Student: What is the target, and where does the binder sit?

Tutor: It is coenzyme PQQ synthesis protein D (PqqD) from Fluviicoccus. The site is mostly helical, with an acidic stretch next to hydrophobic side chains and a short loop. All structures and outcomes here are computational predictions, and none has been measured.

Student: These are the starting sequences, numbered sequentially along each chain.

Target: MTARERLATRDWFPDPAVLQRLAVSETGFIFDPVSGQSFSTGETGVAVLKLARNLAWLDEVIDCLTGEYDAPRGQIERDLQDFAARLKELIK

Nanobody: EVQLVESGGGLVQAGESLRLSCAASGSTSGIDWRGWYRQPPGKQREGVAAISKSGSTNYAESVKGRFAISKANAKNTVYLQMNSLRPEDTAVYYCKVVRRLDVYWGQGTQVTVSS

This is the structural model for those sequences.
């Protein structure tokens, strides 16, 4: 049994306070009132943002996604990390 | 669709213990994670502890070794045992559950730790 490091959501995503300021529409339109940036994402991206701003740990986010999407956990982890990295670039 | 009722908060002196409880009702099948968050005076809400349906746990660094999260599945209840309480633990404590992609919060219970 390997002790899995307990990664916080903020290890991959912007701080929860930054995520909470985003205006997230159900249609996937996202606006950051501080930077003035906007972007679009799909239904999955909206779900990821809502989870990431409400859940302190990445394994919570990943578990919820694996329960709802029929994809290998490793793929979900990689896609989540890529989404988080892109988000950091967009709202820097 | 999920209702959460917290209990066990109160006023205690530093070094004492409290046990928080959170009973879930309504559509409780499919809950993946249960947990506790807290909001100290003048600060943002922060994660304290979480437990998965399989029993995996997460703790904030500031509470490791002092707090223990547990659950009683038959009662749809999650607990937070808080030992060696410090004034810095003073906050409103919120129960949280995650069911599918939805996050549900309790109303909060006040914990005040005096020196």
């Amino acid at each position: 049994m390997t002790a899995r490091e307990r990664l916080a959501t903020r290890d991959w995503f912007p701080d929860p306070a930054v995520l909470q300021r985003l205006a997230v529409s159900e249609t996937g339109f996202i606006f950051d009132p501080v930077s003035g940036q906007s972007f679009s994402t799909g239904e999955t991206g909206v779900a990821v943002l809502k989870l990431a701003r409400n859940l302190a740990w990445l394994d919570e986010v990943i578990d919820c996604l694996t329960g709802e999407y029929d994809a290998p956990r490793g793929q979900i982890e990689r896609d989540l990390q890529d989404f988080a990295a892109r988000l950091k670039e967009l709202i820097k | 669709e999920v209702q959460l009722v917290e209990s066990g908060g109160g006023l205690v002196q530093a070094g004492e213990s409290l046990r928080l409880s959170c009973a879930a009702s309504g559509s409780t099948s499919g809950i993946d994670w249960r947990g506790w968050y807290r909001q100290p005076p003048g600060k943002q809400r922060e994660g304290v502890a979480a437990i998965s349906k399989s029993g995996s746990t997460n703790y904030a660094e500031s509470v490791k070794g002092r707090f223990a999260i547990s659950k009683a599945n038959a009662k749809n209840t999650v607990y937070l045992q808080m030992n060696s309480l410090r004034p810095e633990d003073t906050a409103v404590y919120y129960c949280k559950v995650v069911r599918r992609l939805d996050v549900y919060w309790g109303q909060g219970t006040q914990v005040t730790v005096s020196s």

How do they meet?

Tutor: The binder's Trp33, in CDR1, lies against target Asp59, Glu60 and Asp63, while CDR2 reaches target Trp57. CDR3 covers target Asn54, Leu55, Cys64 and Glu68, and framework Tyr37 hydrogen-bonds to the target backbone. Each candidate carries replacements in the binder and is compared with the template, the best design so far.

Student: Is the Tyr59Phe variant a weaker or stronger partner for the target?

Tutor: Apparently neither, in the prediction. This CDR2 residue only grazes target Trp57 with or without its hydroxyl, which therefore seems to contribute little. The template stays.

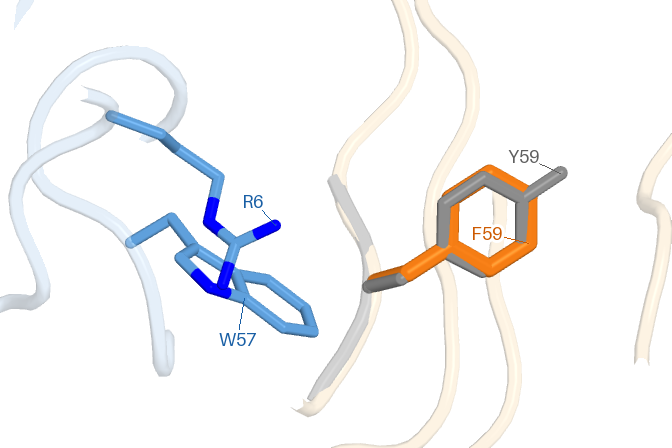
Tyr59Phe near target Arg6 and Trp57, with the old side chain gray, the new one orange and target residues blue. Dashes in these pictures mark polar contacts in a single prediction; the description keeps to bonds found in a majority of the models.

Student: Is complex formation favoured or disfavoured by Asp32Glu with Val103Tyr?

Tutor: Disfavoured, as modelled, so neither is kept. In CDR1, Glu32 remains at the fringe of target Asp63. In CDR3, Tyr103 rests on target Asn54 as valine does and adds a hydrogen bond, but binder Lys96 loses its salt bridge to target Glu60. That loss may outweigh the gain, though neither replacement can be blamed alone.

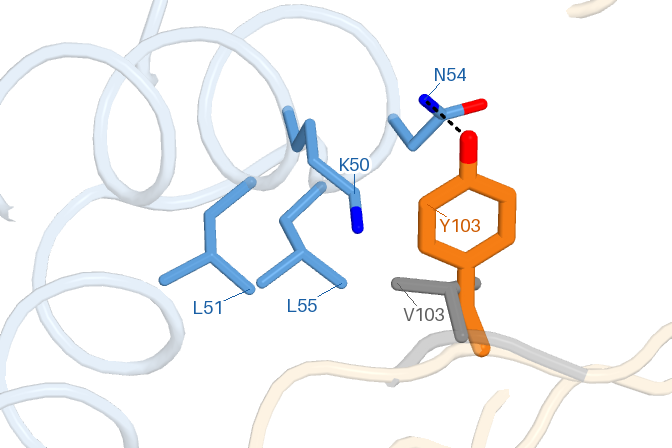
Val103Tyr beside target Lys50, Leu51, Asn54 and Leu55.

Student: How would you categorise Val98Phe with Arg100Gly?

Tutor: Strongly affinity-reducing, by prediction. In the template's CDR3, Val98 fits against target Leu55 and Cys64, and Arg100 against target Glu68. The candidate has no reliable placement, so its contacts are unknown. Phenylalanine may be too bulky, and glycine removes a positive side chain while loosening the loop.

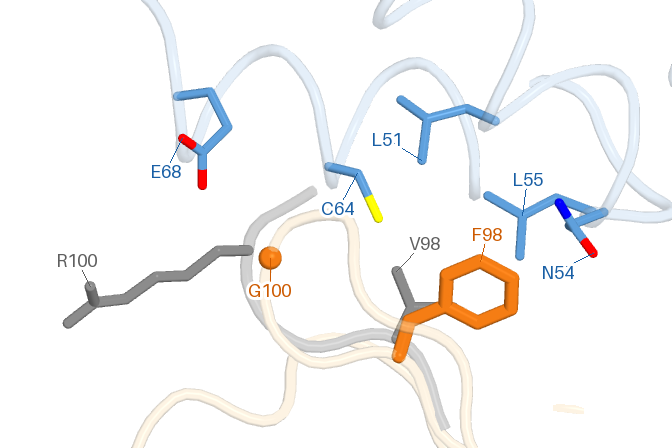
Val98Phe and Arg100Gly with target Leu51, Asn54, Leu55, Cys64 and Glu68.

Student: Does Trp33Tyr with Arg100His make a weaker or stronger partner?

Tutor: Much weaker, the prediction suggests. The template's Trp33 hydrogen-bonds to target Asp63, and Arg100 meets target Glu68, but this candidate cannot be positioned with confidence. Histidine is shorter than arginine and mostly neutral, so it may suit glutamate less well. Tyrosine's share is unclear.

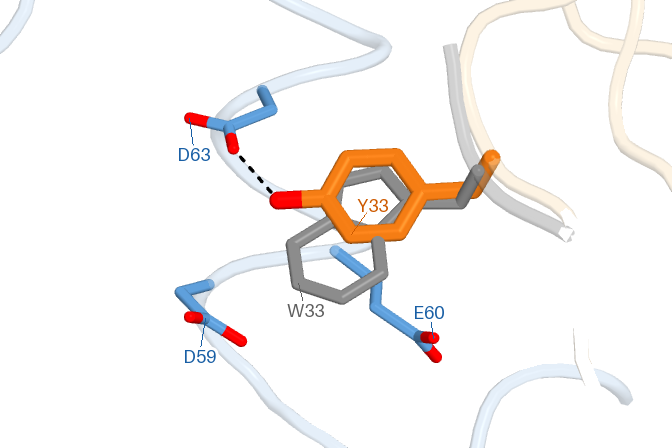
Trp33Tyr beside target Asp59, Glu60 and Asp63.

Student: Is complex formation favoured by Trp33Lys with Ser54Gly?

Tutor: It is predicted to be heavily disfavoured. Lysine looks a natural match for the acids around binder Trp33, yet no dependable complex emerges. Ser54, in CDR2, has no consistent target contact to lose, although glycine could make its loop floppier. Complementary charge evidently does not guarantee a fit.

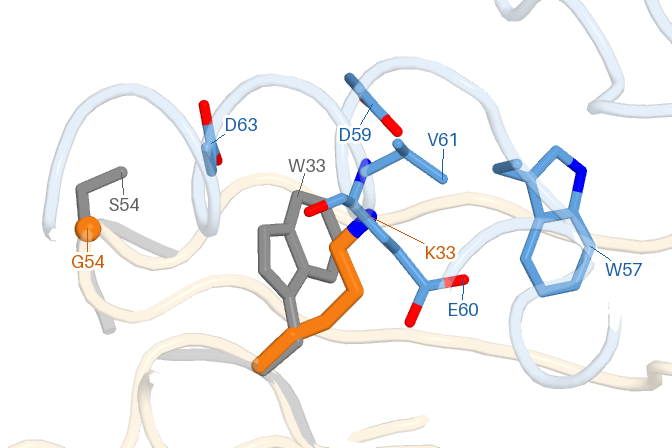
Trp33Lys and Ser54Gly, laid onto the earlier design's pose, with target Trp57, Asp59, Glu60 and Asp63.

Student: Is Leu101Val affinity-enhancing, affinity-reducing or affinity-neutral?

Tutor: Affinity-reducing, as computed. Leu101 in CDR3 lies against target Cys64 and Glu68. Valine keeps Glu68 and meets target Leu51, but gives up Cys64. As this is a lone replacement, leucine's longer hydrophobic side chain probably fills the space better, and it stays.

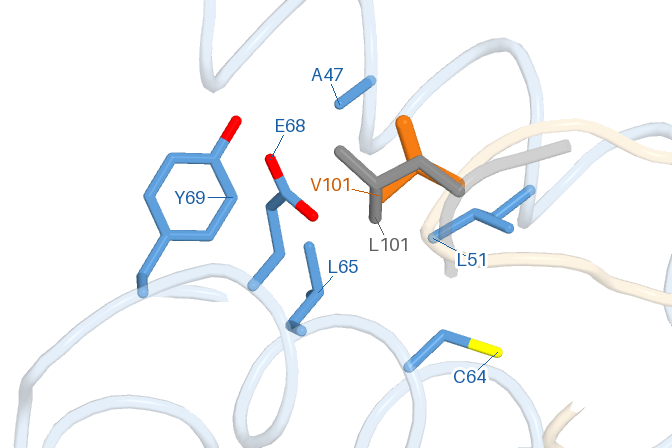
Leu101Val among target Ala47, Leu51, Cys64, Glu68 and Tyr69.

Student: Is the candidate with Arg100Asp and Leu101Lys a weaker or stronger partner?

Tutor: Far weaker, according to the model. Lys101 forms a salt bridge with target Glu68 but leaves Cys64, while Asp100 abandons Glu68 and only brushes Cys64. Binder Val98 loses target Leu55 and Cys64, and binder Tyr37 trades its hydrogen bond to the Asn54 backbone for one to Glu60. The new ion pair seems poor compensation for the lost hydrophobic packing.

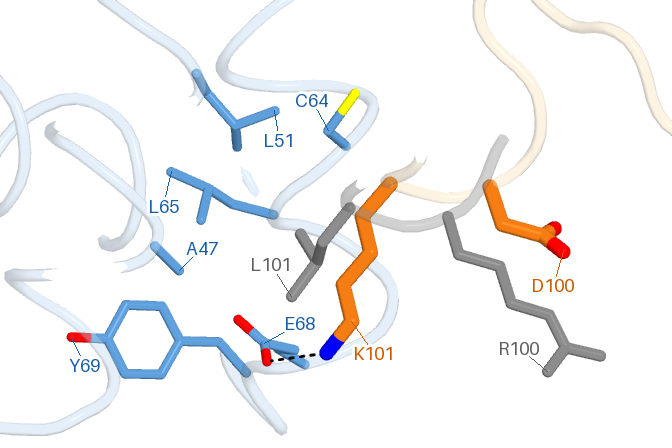
Leu101Lys and Arg100Asp with target Leu51, Cys64, Glu68 and Tyr69.

Student: Do Arg100His and Leu101Tyr favour or disfavour the complex?

Tutor: They strongly disfavour it in the prediction. Both template residues lean on target Glu68, with Leu101 also on Cys64, and their replacements yield no trustworthy arrangement. Tyrosine may be too large here, or the loss of arginine may be enough. The starting design remains the template.

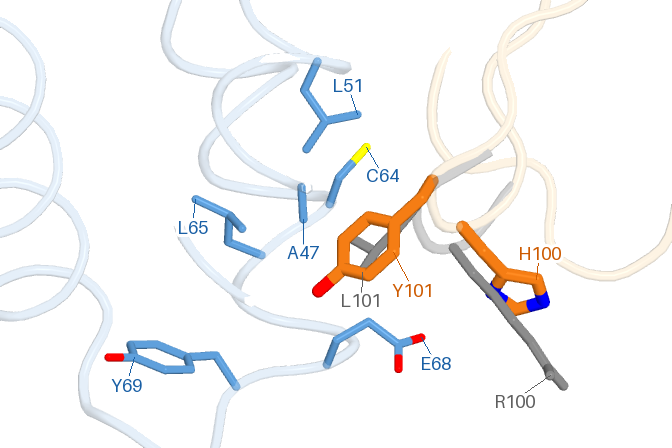
Leu101Tyr and Arg100His with target Leu51, Cys64, Glu68 and Tyr69.

Student: Which category fits Asp32His with Ser52Asn?

Tutor: Affinity-enhancing, by prediction. Asp32 hardly reaches target Asp63 and Cys64, whereas His32 settles against Cys64 and Gly67 and hydrogen-bonds to Glu68. In CDR2, Ser52 has no lasting contact, but Asn52 hydrogen-bonds to target Asp63. Binder Tyr37 also switches from the Asn54 backbone to Glu60. Shedding a negative charge and offering donors plausibly suits this acidic helix, though the credit cannot be divided. Both replacements enter the template.

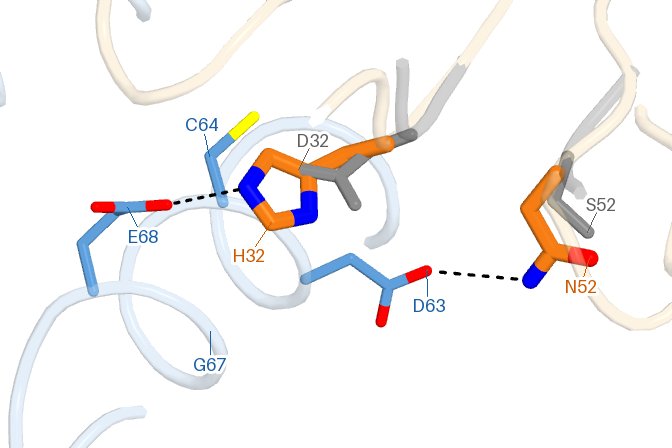
Asp32His and Ser52Asn facing target Asp63, Cys64, Gly67 and Glu68.

Student: Is the Trp33Arg and Ala50Asn variant a weaker or stronger partner?

Tutor: Weaker, it appears from the model. Arg33 covers the same acids as tryptophan and forms a salt bridge with target Asp63. In CDR2, however, Asn50 meets target Glu60 instead of Trp57, which alanine touches. Binder Asn58 also loses its hydrogen bond to target Asp59, and Leu101 loses Cys64. These losses may outweigh the added charge pairing, and the template stands.

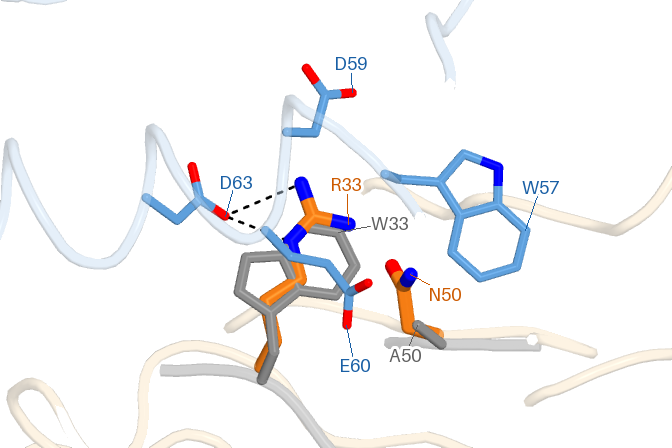
Trp33Arg and Ala50Asn with target Trp57, Asp59, Glu60 and Asp63.

Student: Is complex formation favoured or disfavoured by Trp33Val with Asn58Lys?

Tutor: Favoured, as modelled, and both are carried forward. Val33 gives up target Asp59 and Asp63 but keeps Glu60 and reaches Cys64. In CDR2, Lys58 retains target Trp57, replaces asparagine's hydrogen bond to Asp59 with a salt bridge, and hydrogen-bonds to the backbone of Glu5. Binder His32, Ala50 and Leu101 gain packing on target Glu68, Glu60 and Ala47 respectively, while Val103 loses Leu55. A smaller residue 33 may let the surfaces settle together, but lysine could equally explain the gain.

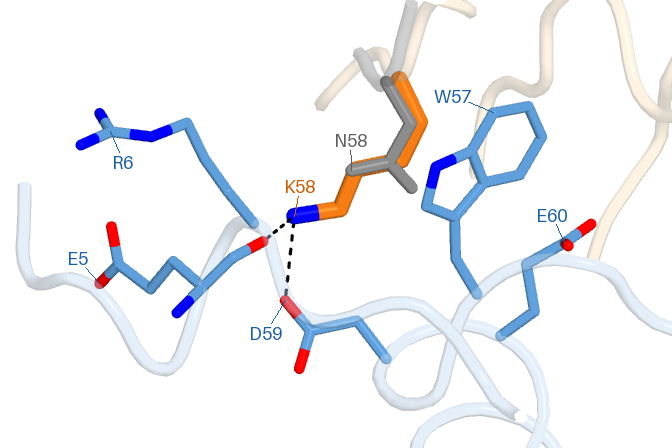
Asn58Lys with target Glu5, Arg6, Trp57, Asp59 and Glu60.

Student: How would you categorise Arg100Pro with Leu101Arg?

Tutor: Sharply affinity-reducing, in the prediction. In this template, Arg100 has a salt bridge with target Glu68, and Leu101 nestles among target Ala47, Cys64, Glu68 and Tyr69. The candidate finds no convincing binding position. Proline removes that charge and constrains the backbone, while arginine at 101 probably suits the largely hydrophobic surroundings poorly.

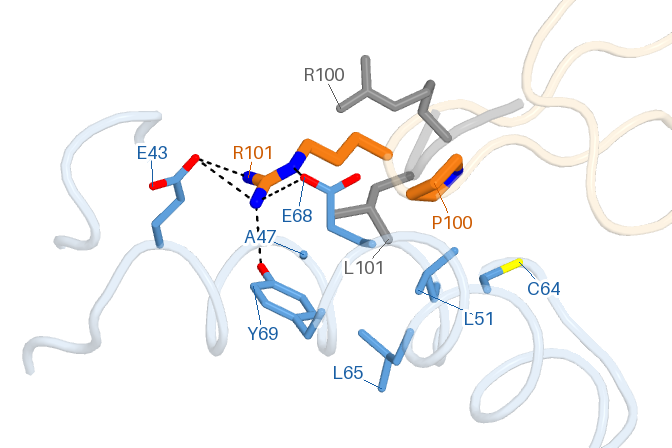
Leu101Arg and Arg100Pro with target Ala47, Leu51, Cys64, Glu68 and Tyr69.

Student: Does Tyr59Ala make a weaker or stronger partner?

Tutor: Neither, as far as the prediction shows. Alanine skims target Trp57 just as tyrosine does, so even the ring seems dispensable. The template keeps Tyr59.

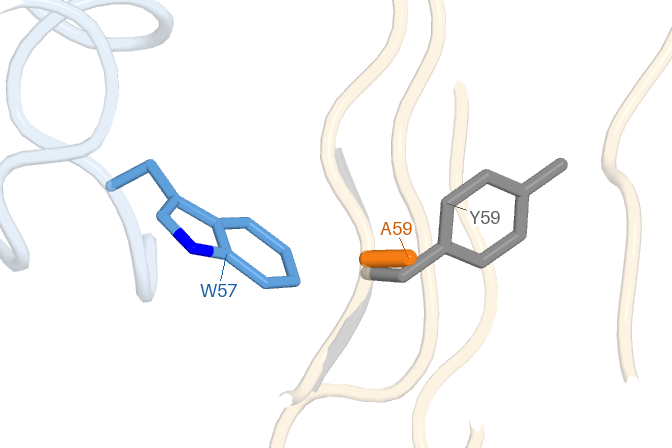
Tyr59Ala near target Trp57.

Student: Does Lys96Leu favour or disfavour complex formation?

Tutor: It is predicted to favour it, and joins the template. By now Lys96, in CDR3, rests on target Leu55 without its original salt bridge to Glu60. Leucine keeps that packing with no charge to accommodate, which probably suits a hydrophobic neighbour. Binder Val98 gains target Leu51, and framework Trp105 meets and hydrogen-bonds to target Asn54, although Tyr37 loses its bond to Glu60. This gain belongs to a single replacement.

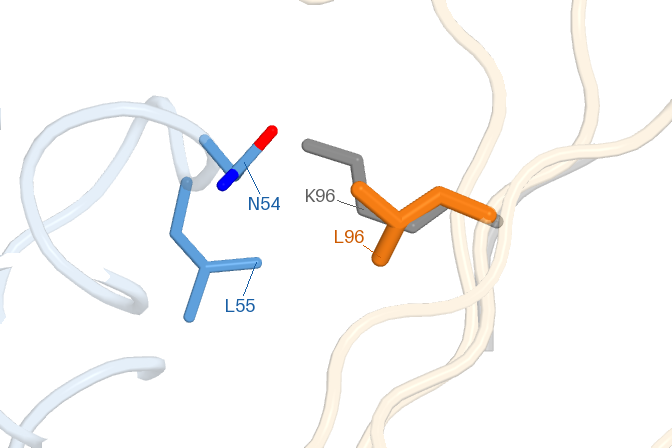
Lys96Leu beside target Asn54 and Leu55.

Student: Which category does Tyr59Arg fall into?

Tutor: Affinity-neutral, as computed. Arginine, like tyrosine, makes only glancing contact with target Trp57 and picks up no acidic partner. This position seems too peripheral to matter, and the template is unchanged.

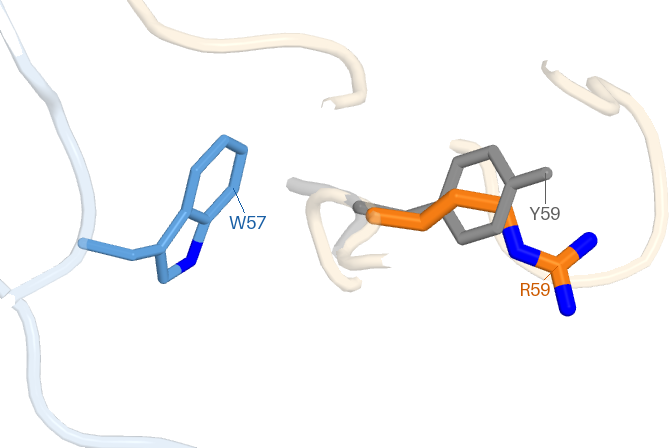
Tyr59Arg near target Trp57.

Student: Is the variant with Asn52Arg and Leu96Ile a weaker or stronger partner?

Tutor: Weaker, by prediction. Arg52 exchanges asparagine's hydrogen bond for salt bridges with target Asp59 and Asp63, but comes close to the like charge of target Arg73. Ile96 scarcely reaches target Leu55, where leucine packs. Binder Val33 also loses target Cys64, and Val98 loses Leu51. Repulsion, isoleucine's different branching, or both could be responsible, and neither replacement is kept.

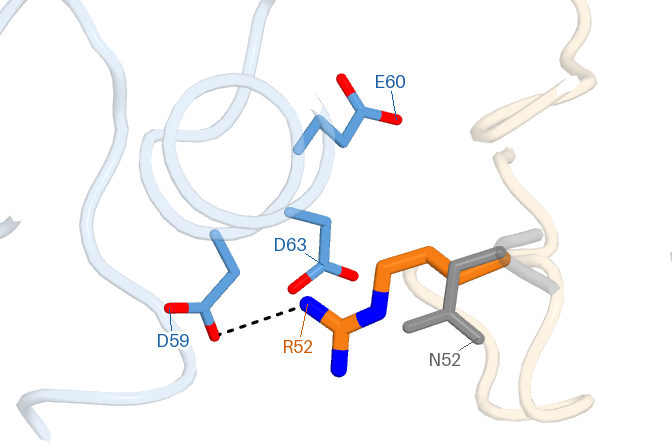
Asn52Arg facing target Asp59, Glu60 and Asp63.

Student: Which design is best overall?

Tutor: The one carrying Asp32His, Trp33Val, Ser52Asn, Asn58Lys and Lys96Leu. It is predicted to bind far better than the start, with a confidently modelled interface.

Final sequence: EVQLVESGGGLVQAGESLRLSCAASGSTSGIHVRGWYRQPPGKQREGVAAINKSGSTKYAESVKGRFAISKANAKNTVYLQMNSLRPEDTAVYYCLVVRRLDVYWGQGTQVTVSS

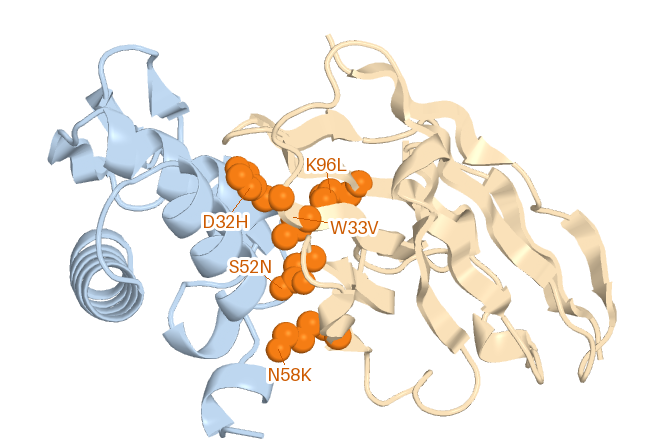
The final complex, with the target pale blue, the binder pale orange and side chains that differ from the start as orange spheres.

Student: So what does this target want from a binder?

Tutor: The predictions favour aliphatic side chains over target Leu51, Leu55 and Cys64: leucine at binder positions 96 and 101, and valine at 98. Along the acidic helix, they favour well-placed donors and positive charges, with His32 and Arg100 at target Glu68, Asn52 at Asp63 and Lys58 at Asp59. Small Val33 and Ala50 fit against target Glu60, though several of these preferences rest on paired replacements. Binder Tyr37, Val103 and Trp105 hold the region around target Asn54, and Asp102 pairs with target Lys50. Binder position 59 tolerates every replacement tried.

The predictions argue against shortening Leu101 or replacing Arg100, since every candidate lacking that arginine fares far worse, albeit always alongside another change. They also discourage adding positive charge simply because the site is acidic, as candidates that gain salt bridges while losing hydrophobic packing come out behind.